The target is a zincin-like metallopeptidase toxin domain-containing protein from Pseudomonadota, possibly just one domain of it.

Target sequence: MARANGSGQLLLPENPTVLQVKHELSHYLDFKKMGFEAYRDMGRLGREASVLERLQANRSWSAYTDAERRFSIDYVNRLRGQ

Starting nanobody, numbered sequentially along the chain: QVQLVESGGGLVQPGGSLRLSCVASGFTSTSGTMNWFRQAPGKEREFVAGVLLLLGITYYADSVKGRFTVSRDDAKNTVYLQMNSLKPEDTGVYYCKRYDKASGSSLWGQGTQVTVSS

Backbone model:
Amino acid sequence: MARANGSGQLLLPENPTVLQVKHELSHYLDFKKMGFEAYRDMGRLGREASVLERLQANRSWSAYTDAERRFSIDYVNRLRGQ
Amino acid sequence: QVQLVESGGGLVQPGGSLRLSCVASGFTSTSGTMNWFRQAPGKEREFVAGVLLLLGITYYADSVKGRFTVSRDDAKNTVYLQMNSLKPEDTGVYYCKRYDKASGSSLWGQGTQVTVSS
């Protein structure tokens, strides 16, 4: 299971999907470009929203399955509802 | 060409307020972050506050929560840092830093001096 923990570590399951890899790479790029303190203080919602923003802007977005796209969007929406 | 320009710094007494501006030009995208950092003499640059530009989600270092507020004026391509209840430890050069996801680059402004002193 891919996840973000605020430190910028790339955490992937044994057999990740392309979306899972891109998701974790997006967290890593945000960490690298923003720096530790800003990335940490962005909070879980901010970090996940930033990933979704990059995924949706990438031309690969249309190539994912409907289920994959919906899962990605629903995850961020659930965090917003908290 | 891309450019970030900070302004609004100055000398203020403890308890006072200032509003800093960071004007961005030449960026081709609204995706990314705009963050404020500060550097006191003899110290490393430290994160202060920021915003995820597209969604407007703001976030703050613990030392400034409740006193500082980030806001935007999209028509002017400007991000503001409203600083209230200023303390001597807020003294430093304040920089804005933009992470532009479309280009993958980060850019620093030149900074604006804030001095909080009686």

All structures and binding effects here are computed, and would need experiments to confirm them.

Problem: In the starting binder, our first baseline, G32 grazes target E53 and L52 rests on target A49 and S50. Is G32→P + L52→R a good or bad idea for predicted binding?

Solution: Bad idea; predicted binding drops sharply, leaving no reliable docking arrangement. Proline may constrain the CDR1 backbone, or arginine may be too long and charged for a spot beside two small side chains.

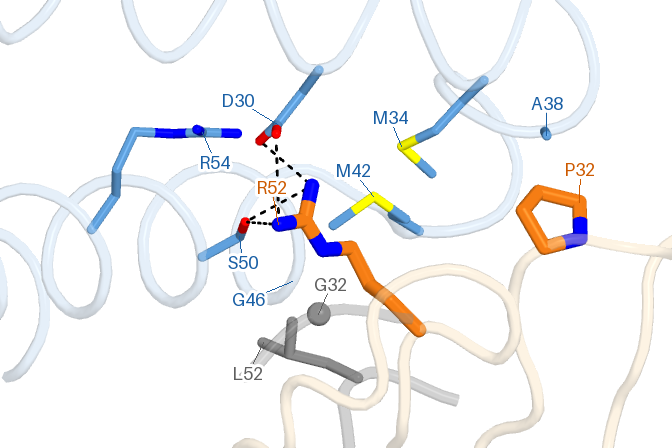
L52→R + G32→P near target M42, G46 and S50, with old side chains in gray, new ones in orange and target residues in blue. Only one of the repeated predictions is pictured each time, with dashes for its possible hydrogen bonds; only those that persist from model to model count as bonds in the text.

Problem: Binder Y59, in CDR2, lies against target M34, D41 and M42. True or false: Y59→A would cost some predicted binding.

Solution: True, and a great deal of it. The complex no longer settles into a credible pose. Alanine probably cannot replace the broad surface that the ring offers the two methionines.

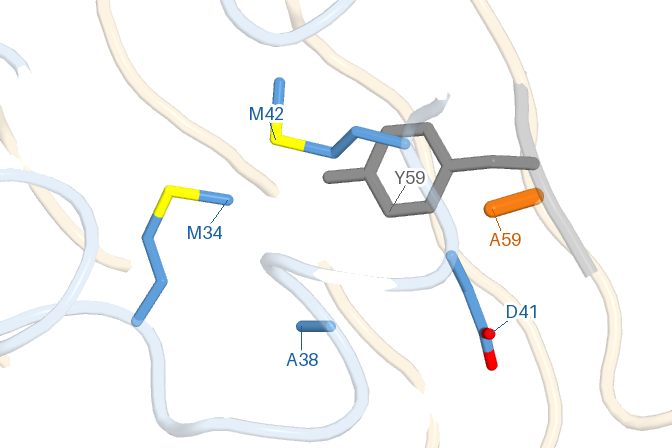
Y59→A with target M34, A38, D41 and M42.

Problem: Binder N35 skims target M34 and A38, L52 meets A49 and S50, I57 covers L45 and G46, and S106 hydrogen-bonds to the K33 backbone. With N35→L + L52→F + I57→N + S106→Y, would modelled binding get stronger?

Solution: No, it would weaken greatly, with no dependable pose. Crowding at binder position 52 or a polar group against target L45 could contribute, but the four mutations cannot be separated.

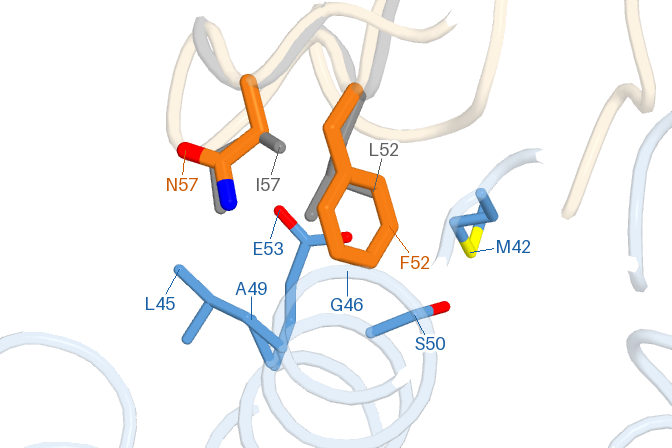
L52→F + I57→N laid onto the baseline pose, near target L45, G46, A49 and S50.

Problem: Binder S31 and L54 both touch target E53. Label the S31→D + L54→F variant as a predicted gain, loss or neutral.

Solution: A large predicted loss, and the binder's placement becomes uncertain. Aspartate beside a glutamate suggests charge repulsion, though the bulky phenylalanine may also matter.

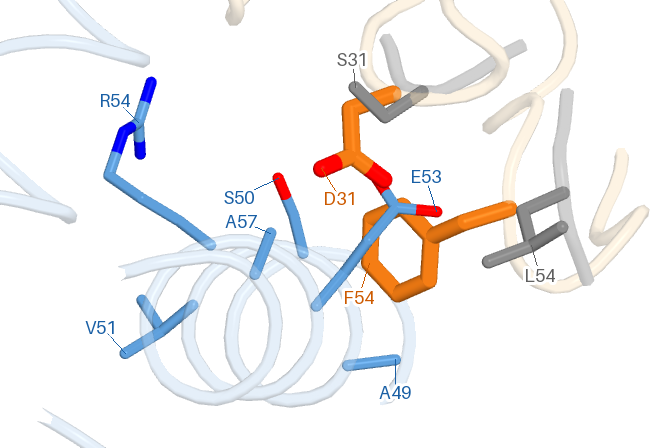
L54→F + S31→D laid onto the baseline pose, around target E53.

Problem: Binder I57 sits against target L45 and G46. How about I57→W: good or bad idea for computed affinity?

Solution: Bad idea; computed affinity falls. Tryptophan keeps target L45 but loses G46. Binder L52 picks up target M42, while binder Y99 loses its hydrogen bond to target D30. The large ring seems to shift the fit against this helix.

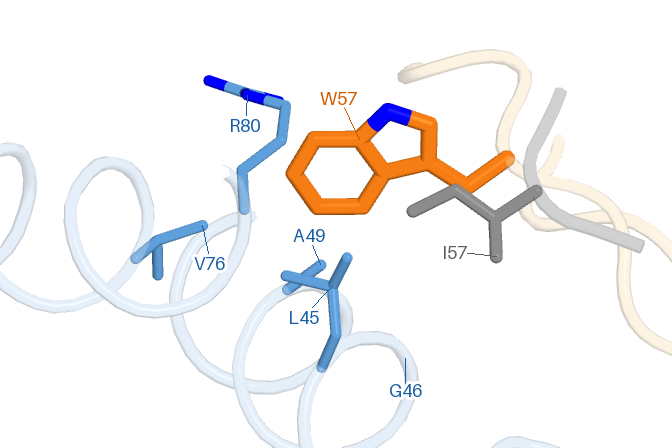
I57→W with target L45, G46, A49 and R80.

Problem: Binder S106, in CDR3, hydrogen-bonds to the backbone of target K33. True or false: S106→L would sacrifice some predicted binding.

Solution: False; predicted binding is about the same, and the baseline stays. Leucine leans on target K33 instead, while binder I57 slips off target L45. Lysine has a long hydrocarbon stem, so a nonpolar contact may roughly make up for the missing bond.

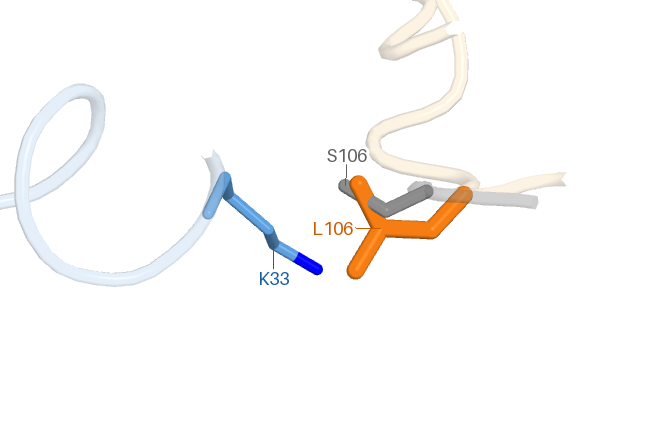
S106→L beside target K33.

Problem: Binder L54 touches target E53. Binder K101 forms a salt bridge with E53 and hydrogen-bonds to target S50, but also presses against the positively charged target R54. Would L54→K + K101→F strengthen modelled binding?

Solution: Yes, modelled binding strengthens, and this becomes the baseline. F101 spreads across target S50, E53 and R54. Binder K54 and L55 make backbone hydrogen bonds to E53, and binder I57 trades target G46 for R80, although binder Y99 leaves target D30. Removing a positive charge from beside target R54 while placing one near E53 plausibly helps, but neither mutation is tested alone.

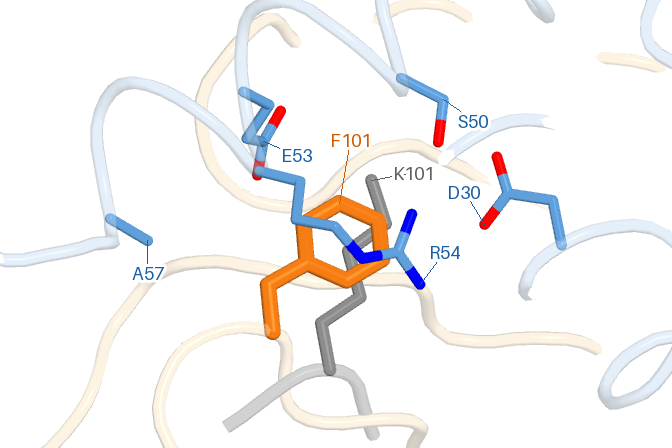
K101→F with target S50, E53 and R54.

Problem: Binder K54 touches target E53 and bonds to it through the backbone, while F101 covers target S50, E53 and R54. Is K54→G + F101→Y a predicted gain, loss or neutral?

Solution: A predicted loss. Tyrosine keeps the ring contacts and adds a hydrogen bond to target S50, but glycine retains only the backbone bond. Binder G32 loses its own backbone bond to target E53, and binder I57 leaves target R80. The extra hydroxyl apparently does not offset a looser grip around E53.

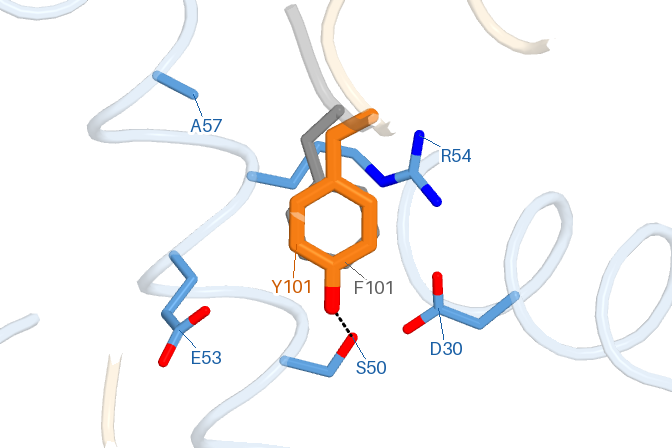
F101→Y with target D30, S50, E53 and R54.

Problem: Binder S31 meets target E53, and L52 meets A49, S50 and E53. Binder K97 bonds to the target K33 backbone, while Y99 touches K33 and bonds to R54. Is S31→T + L52→F + K97→Y + Y99→K good or bad for predicted binding?

Solution: Bad; predicted binding collapses and no trustworthy pose emerges. Lysine at binder position 99 would face two positive target residues, and phenylalanine at 52 again accompanies a large loss. Neither is established as the cause.

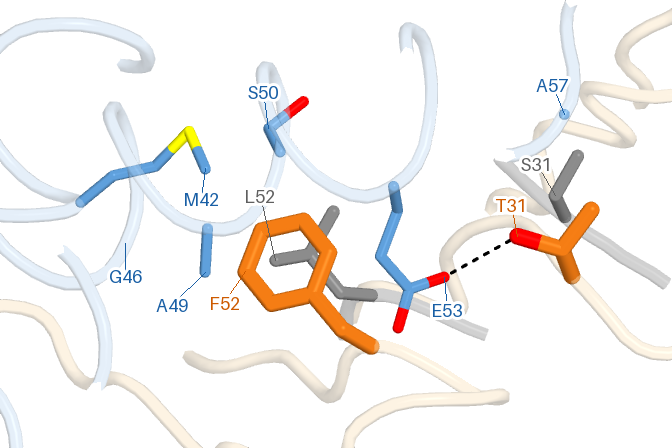
L52→F + S31→T near target A49, S50 and E53.

Problem: Binder L55 touches target A49 and E53, with backbone bonds to E53 and R80, while binder A102 brushes target A57. True or false: L55→R + A102→Y would lower computed affinity.

Solution: True, computed affinity falls. Arginine gains a salt bridge with target E53 and a hydrogen bond to Q56, but leaves A49 and approaches the like-charged R80. Binder G32 and K54 lose their backbone bonds to target E53, and Y102 still only brushes target A57. The salt bridge probably costs more than it brings.

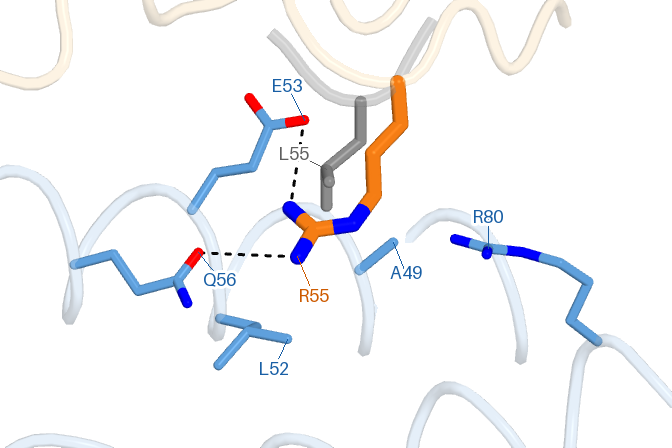
L55→R with target A49, E53, Q56 and R80.

Problem: Binder T33 is only just in reach of target M34, and F101 lies across target S50, E53 and R54. Would T33→S + F101→V tighten predicted binding?

Solution: No, it is predicted to weaken. Serine remains marginal, and valine misses target S50. Binder L52 slides from target A49, S50 and E53 to G46, though binder Y99 regains its bond to target D30. Valine may be too small to hold the arrangement that the ring supports.

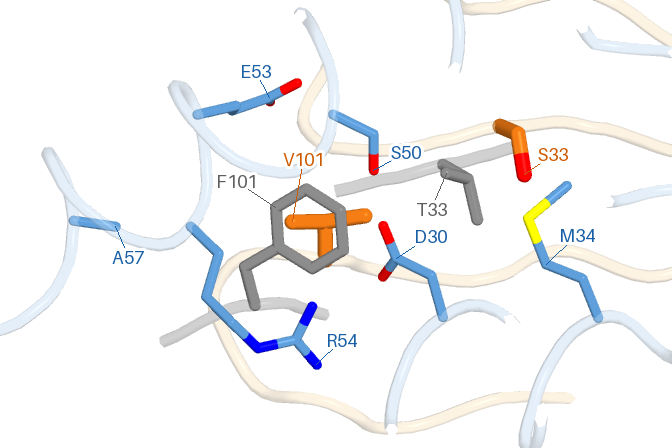
F101→V + T33→S with target M34, S50, E53 and R54.

Problem: Binder Y99 contacts target K33 and R54, hydrogen-bonding to the latter. Label Y99→I as a modelled gain, loss or neutral.

Solution: A modelled gain, and the new baseline. Isoleucine gives up target R54 and nestles against K33 and M34. This mutation comes alone, so the credit is its own. The methionine and lysine stem likely suit a compact nonpolar partner better than a long ring with a polar tip.

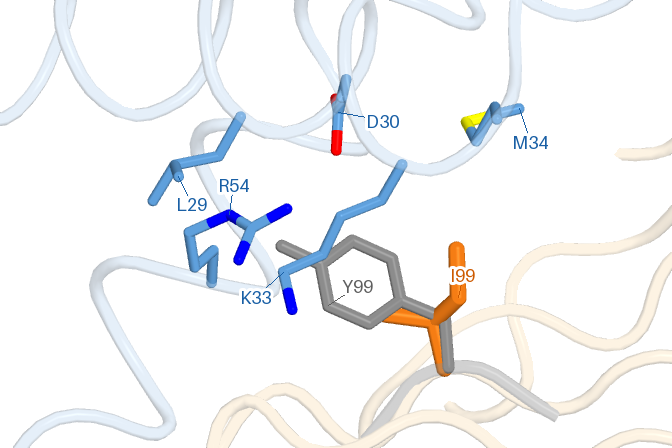
Y99→I with target K33, M34 and R54.

Problem: Binder G32 makes a backbone bond to target E53, and I57 touches target L45 and R80. Is G32→A + I57→V a good or bad idea for predicted affinity?

Solution: Bad idea; predicted affinity plunges and the binder docks differently. A32 has no lasting target contact, and V57 keeps only target R80. Since both variants replacing G32 so far fare poorly, the loop may need glycine's small size or backbone freedom.

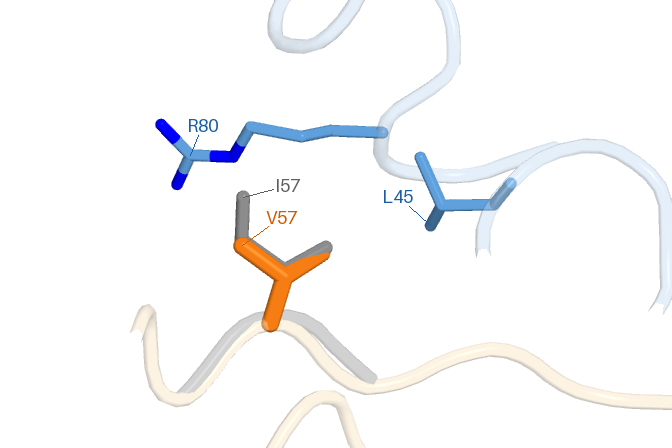
I57→V near target L45 and R80, with the old binder laid onto the new pose.

Problem: Binder S31 touches target E53, while L55 meets target A49 and E53 and makes a backbone bond to E53. True or false: S31→Y + L55→T would give up some modelled binding.

Solution: True, some modelled binding is lost. Tyrosine reaches target E53, Q56 and A57, but threonine only skims E53 and R80, and binder L52 loses target E53. Leucine's nonpolar reach toward target A49 may matter more than the added surface in CDR1.

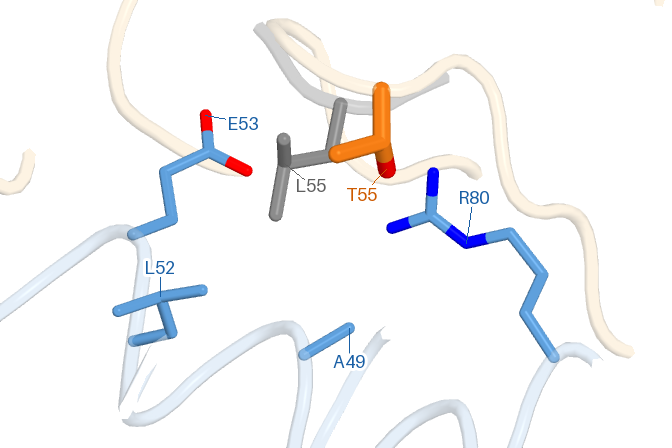
L55→T with target A49, L52, E53 and R80.

Problem: Binder T33 grazes target M34, I57 touches L45 and R80, G104 makes a backbone bond to K33, and S106 now has no stable contact. Would T33→A + I57→V + G104→N + S106→F make predicted binding stronger?

Solution: Yes, predicted binding rises, and all four enter the baseline. V57 sits on target L45 and A49. N104 keeps the backbone bond and adds a hydrogen bond to target R54, F106 rests on target K33, and A33 stays peripheral. Binder F101 gains target M34 as binder Y59 loses it. The added CDR3 contacts may explain the gain. Valine is evidently tolerated here, pointing suspicion toward G32→A in the earlier pair.

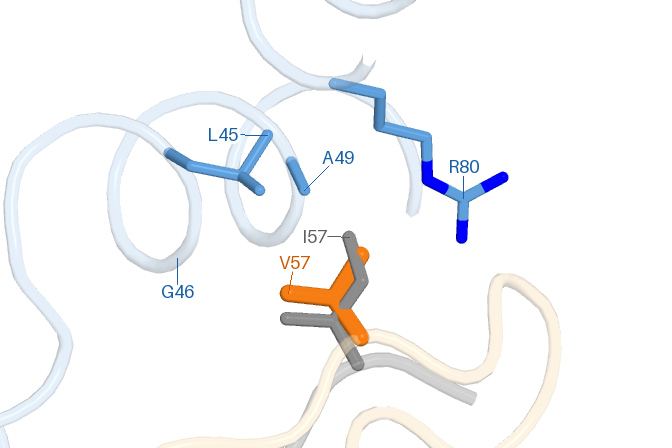
I57→V with target L45, G46, A49 and R80.

Problem: Binder N35 makes only faint contact with target M34 and A38. Is N35→Y a gain, loss or neutral for computed binding?

Solution: A large computed loss. Tyrosine reaches target M34 and M42, and binder F37 gains contacts too. However, framework residue F47 loses target E37, including a backbone hydrogen bond, and binder L55 leaves target A49. The ring probably wedges the partners out of their preferred fit.

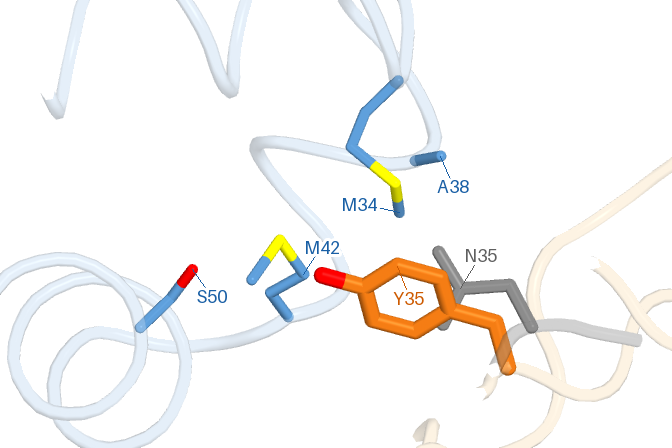
N35→Y with target M34, A38 and M42.

Problem: Binder I99 lies against target K33 and M34, and A102 brushes target A57. Is I99→L + A102→V good or bad for predicted affinity?

Solution: Good; predicted affinity rises, and both mutations join the baseline. Leucine keeps the same partners, valine makes firmer contact with target A57, and binder F101 adds a backbone bond to target N58. Valine may fill a small gap, though leucine's different shape could also help.

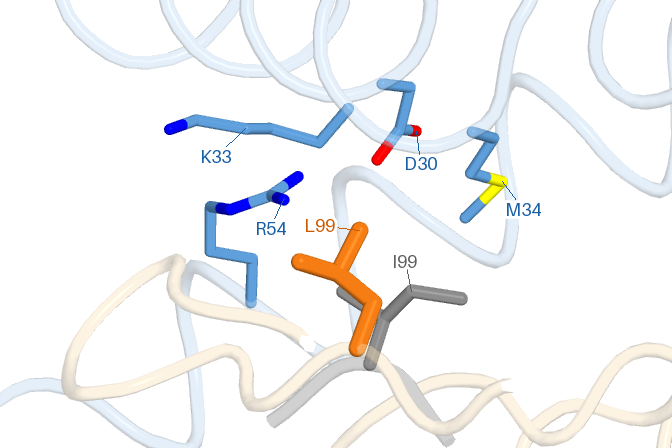
I99→L with target D30, K33, M34 and R54.

Problem: Binder G32 bonds through its backbone to target E53, and Y59 rests on target M42. True or false: G32→E + Y59→Q would reduce modelled binding.

Solution: True, modelled binding drops steeply, with no convincing pose. Glutamate puts a negative charge near target E53, and glutamine removes the ring from target M42. Either could be responsible.

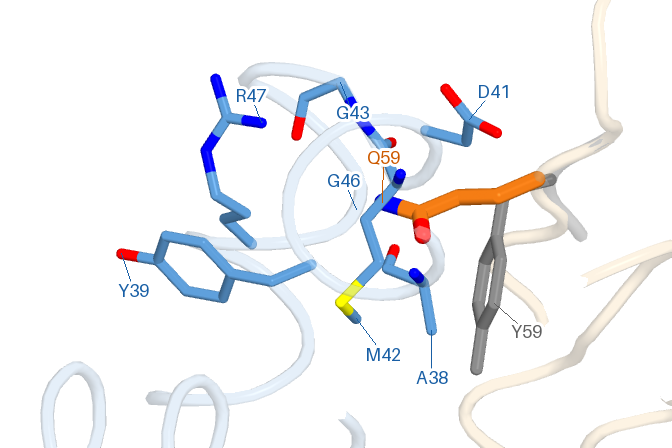
Y59→Q laid onto the baseline pose, near target A38, D41 and M42.

The best design carries T33→A + L54→K + I57→V + Y99→L + K101→F + A102→V + G104→N + S106→F. It has a confidently modelled interface and is predicted to bind far better than the start.

Final sequence: QVQLVESGGGLVQPGGSLRLSCVASGFTSTSGAMNWFRQAPGKEREFVAGVLLKLGVTYYADSVKGRFTVSRDDAKNTVYLQMNSLKPEDTGVYYCKRLDFVSNSFLWGQGTQVTVSS

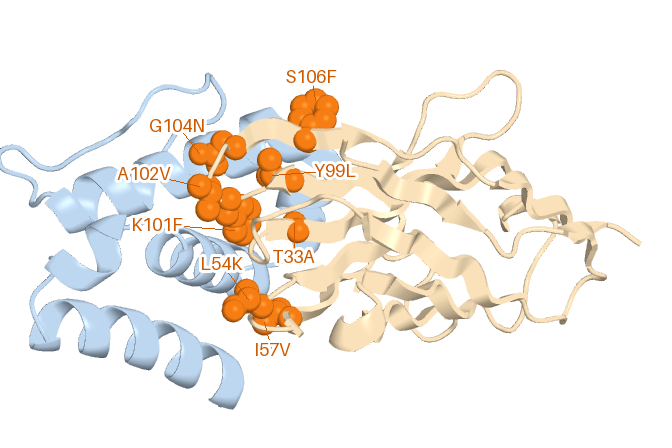
The final complex, with the target in pale blue, the binder in pale orange and changed side chains as orange spheres.

The predictions favor nonpolar side chains fitted closely to this target's helices. On the binder, that means leucine or isoleucine at 99 against target K33 and M34, tyrosine at 59 on target M42, and phenylalanine at 101 across target S50, E53 and R54. Modest aliphatic residues suit binder positions 52, 55 and 57, around target L45 and A49. Binder K54, V102, N104 and F106 belong to favored combinations, but their individual value is untested.

The models also favor preserving hydrogen bonds that involve the backbone: binder G32, L53, K54 and L55 to target E53, binder F47 to target E37, and binder K97 and N104 to target K33.

They disfavor tyrosine at binder position 35, tryptophan at 57 and removing the ring at 59. With less certainty, since these come only in combinations, they argue against replacing binder G32, enlarging binder L52, adding negative charge near target E53 or placing positive charge beside target R54 and R80. New contacts tend not to pay when they displace those already holding the binder in position.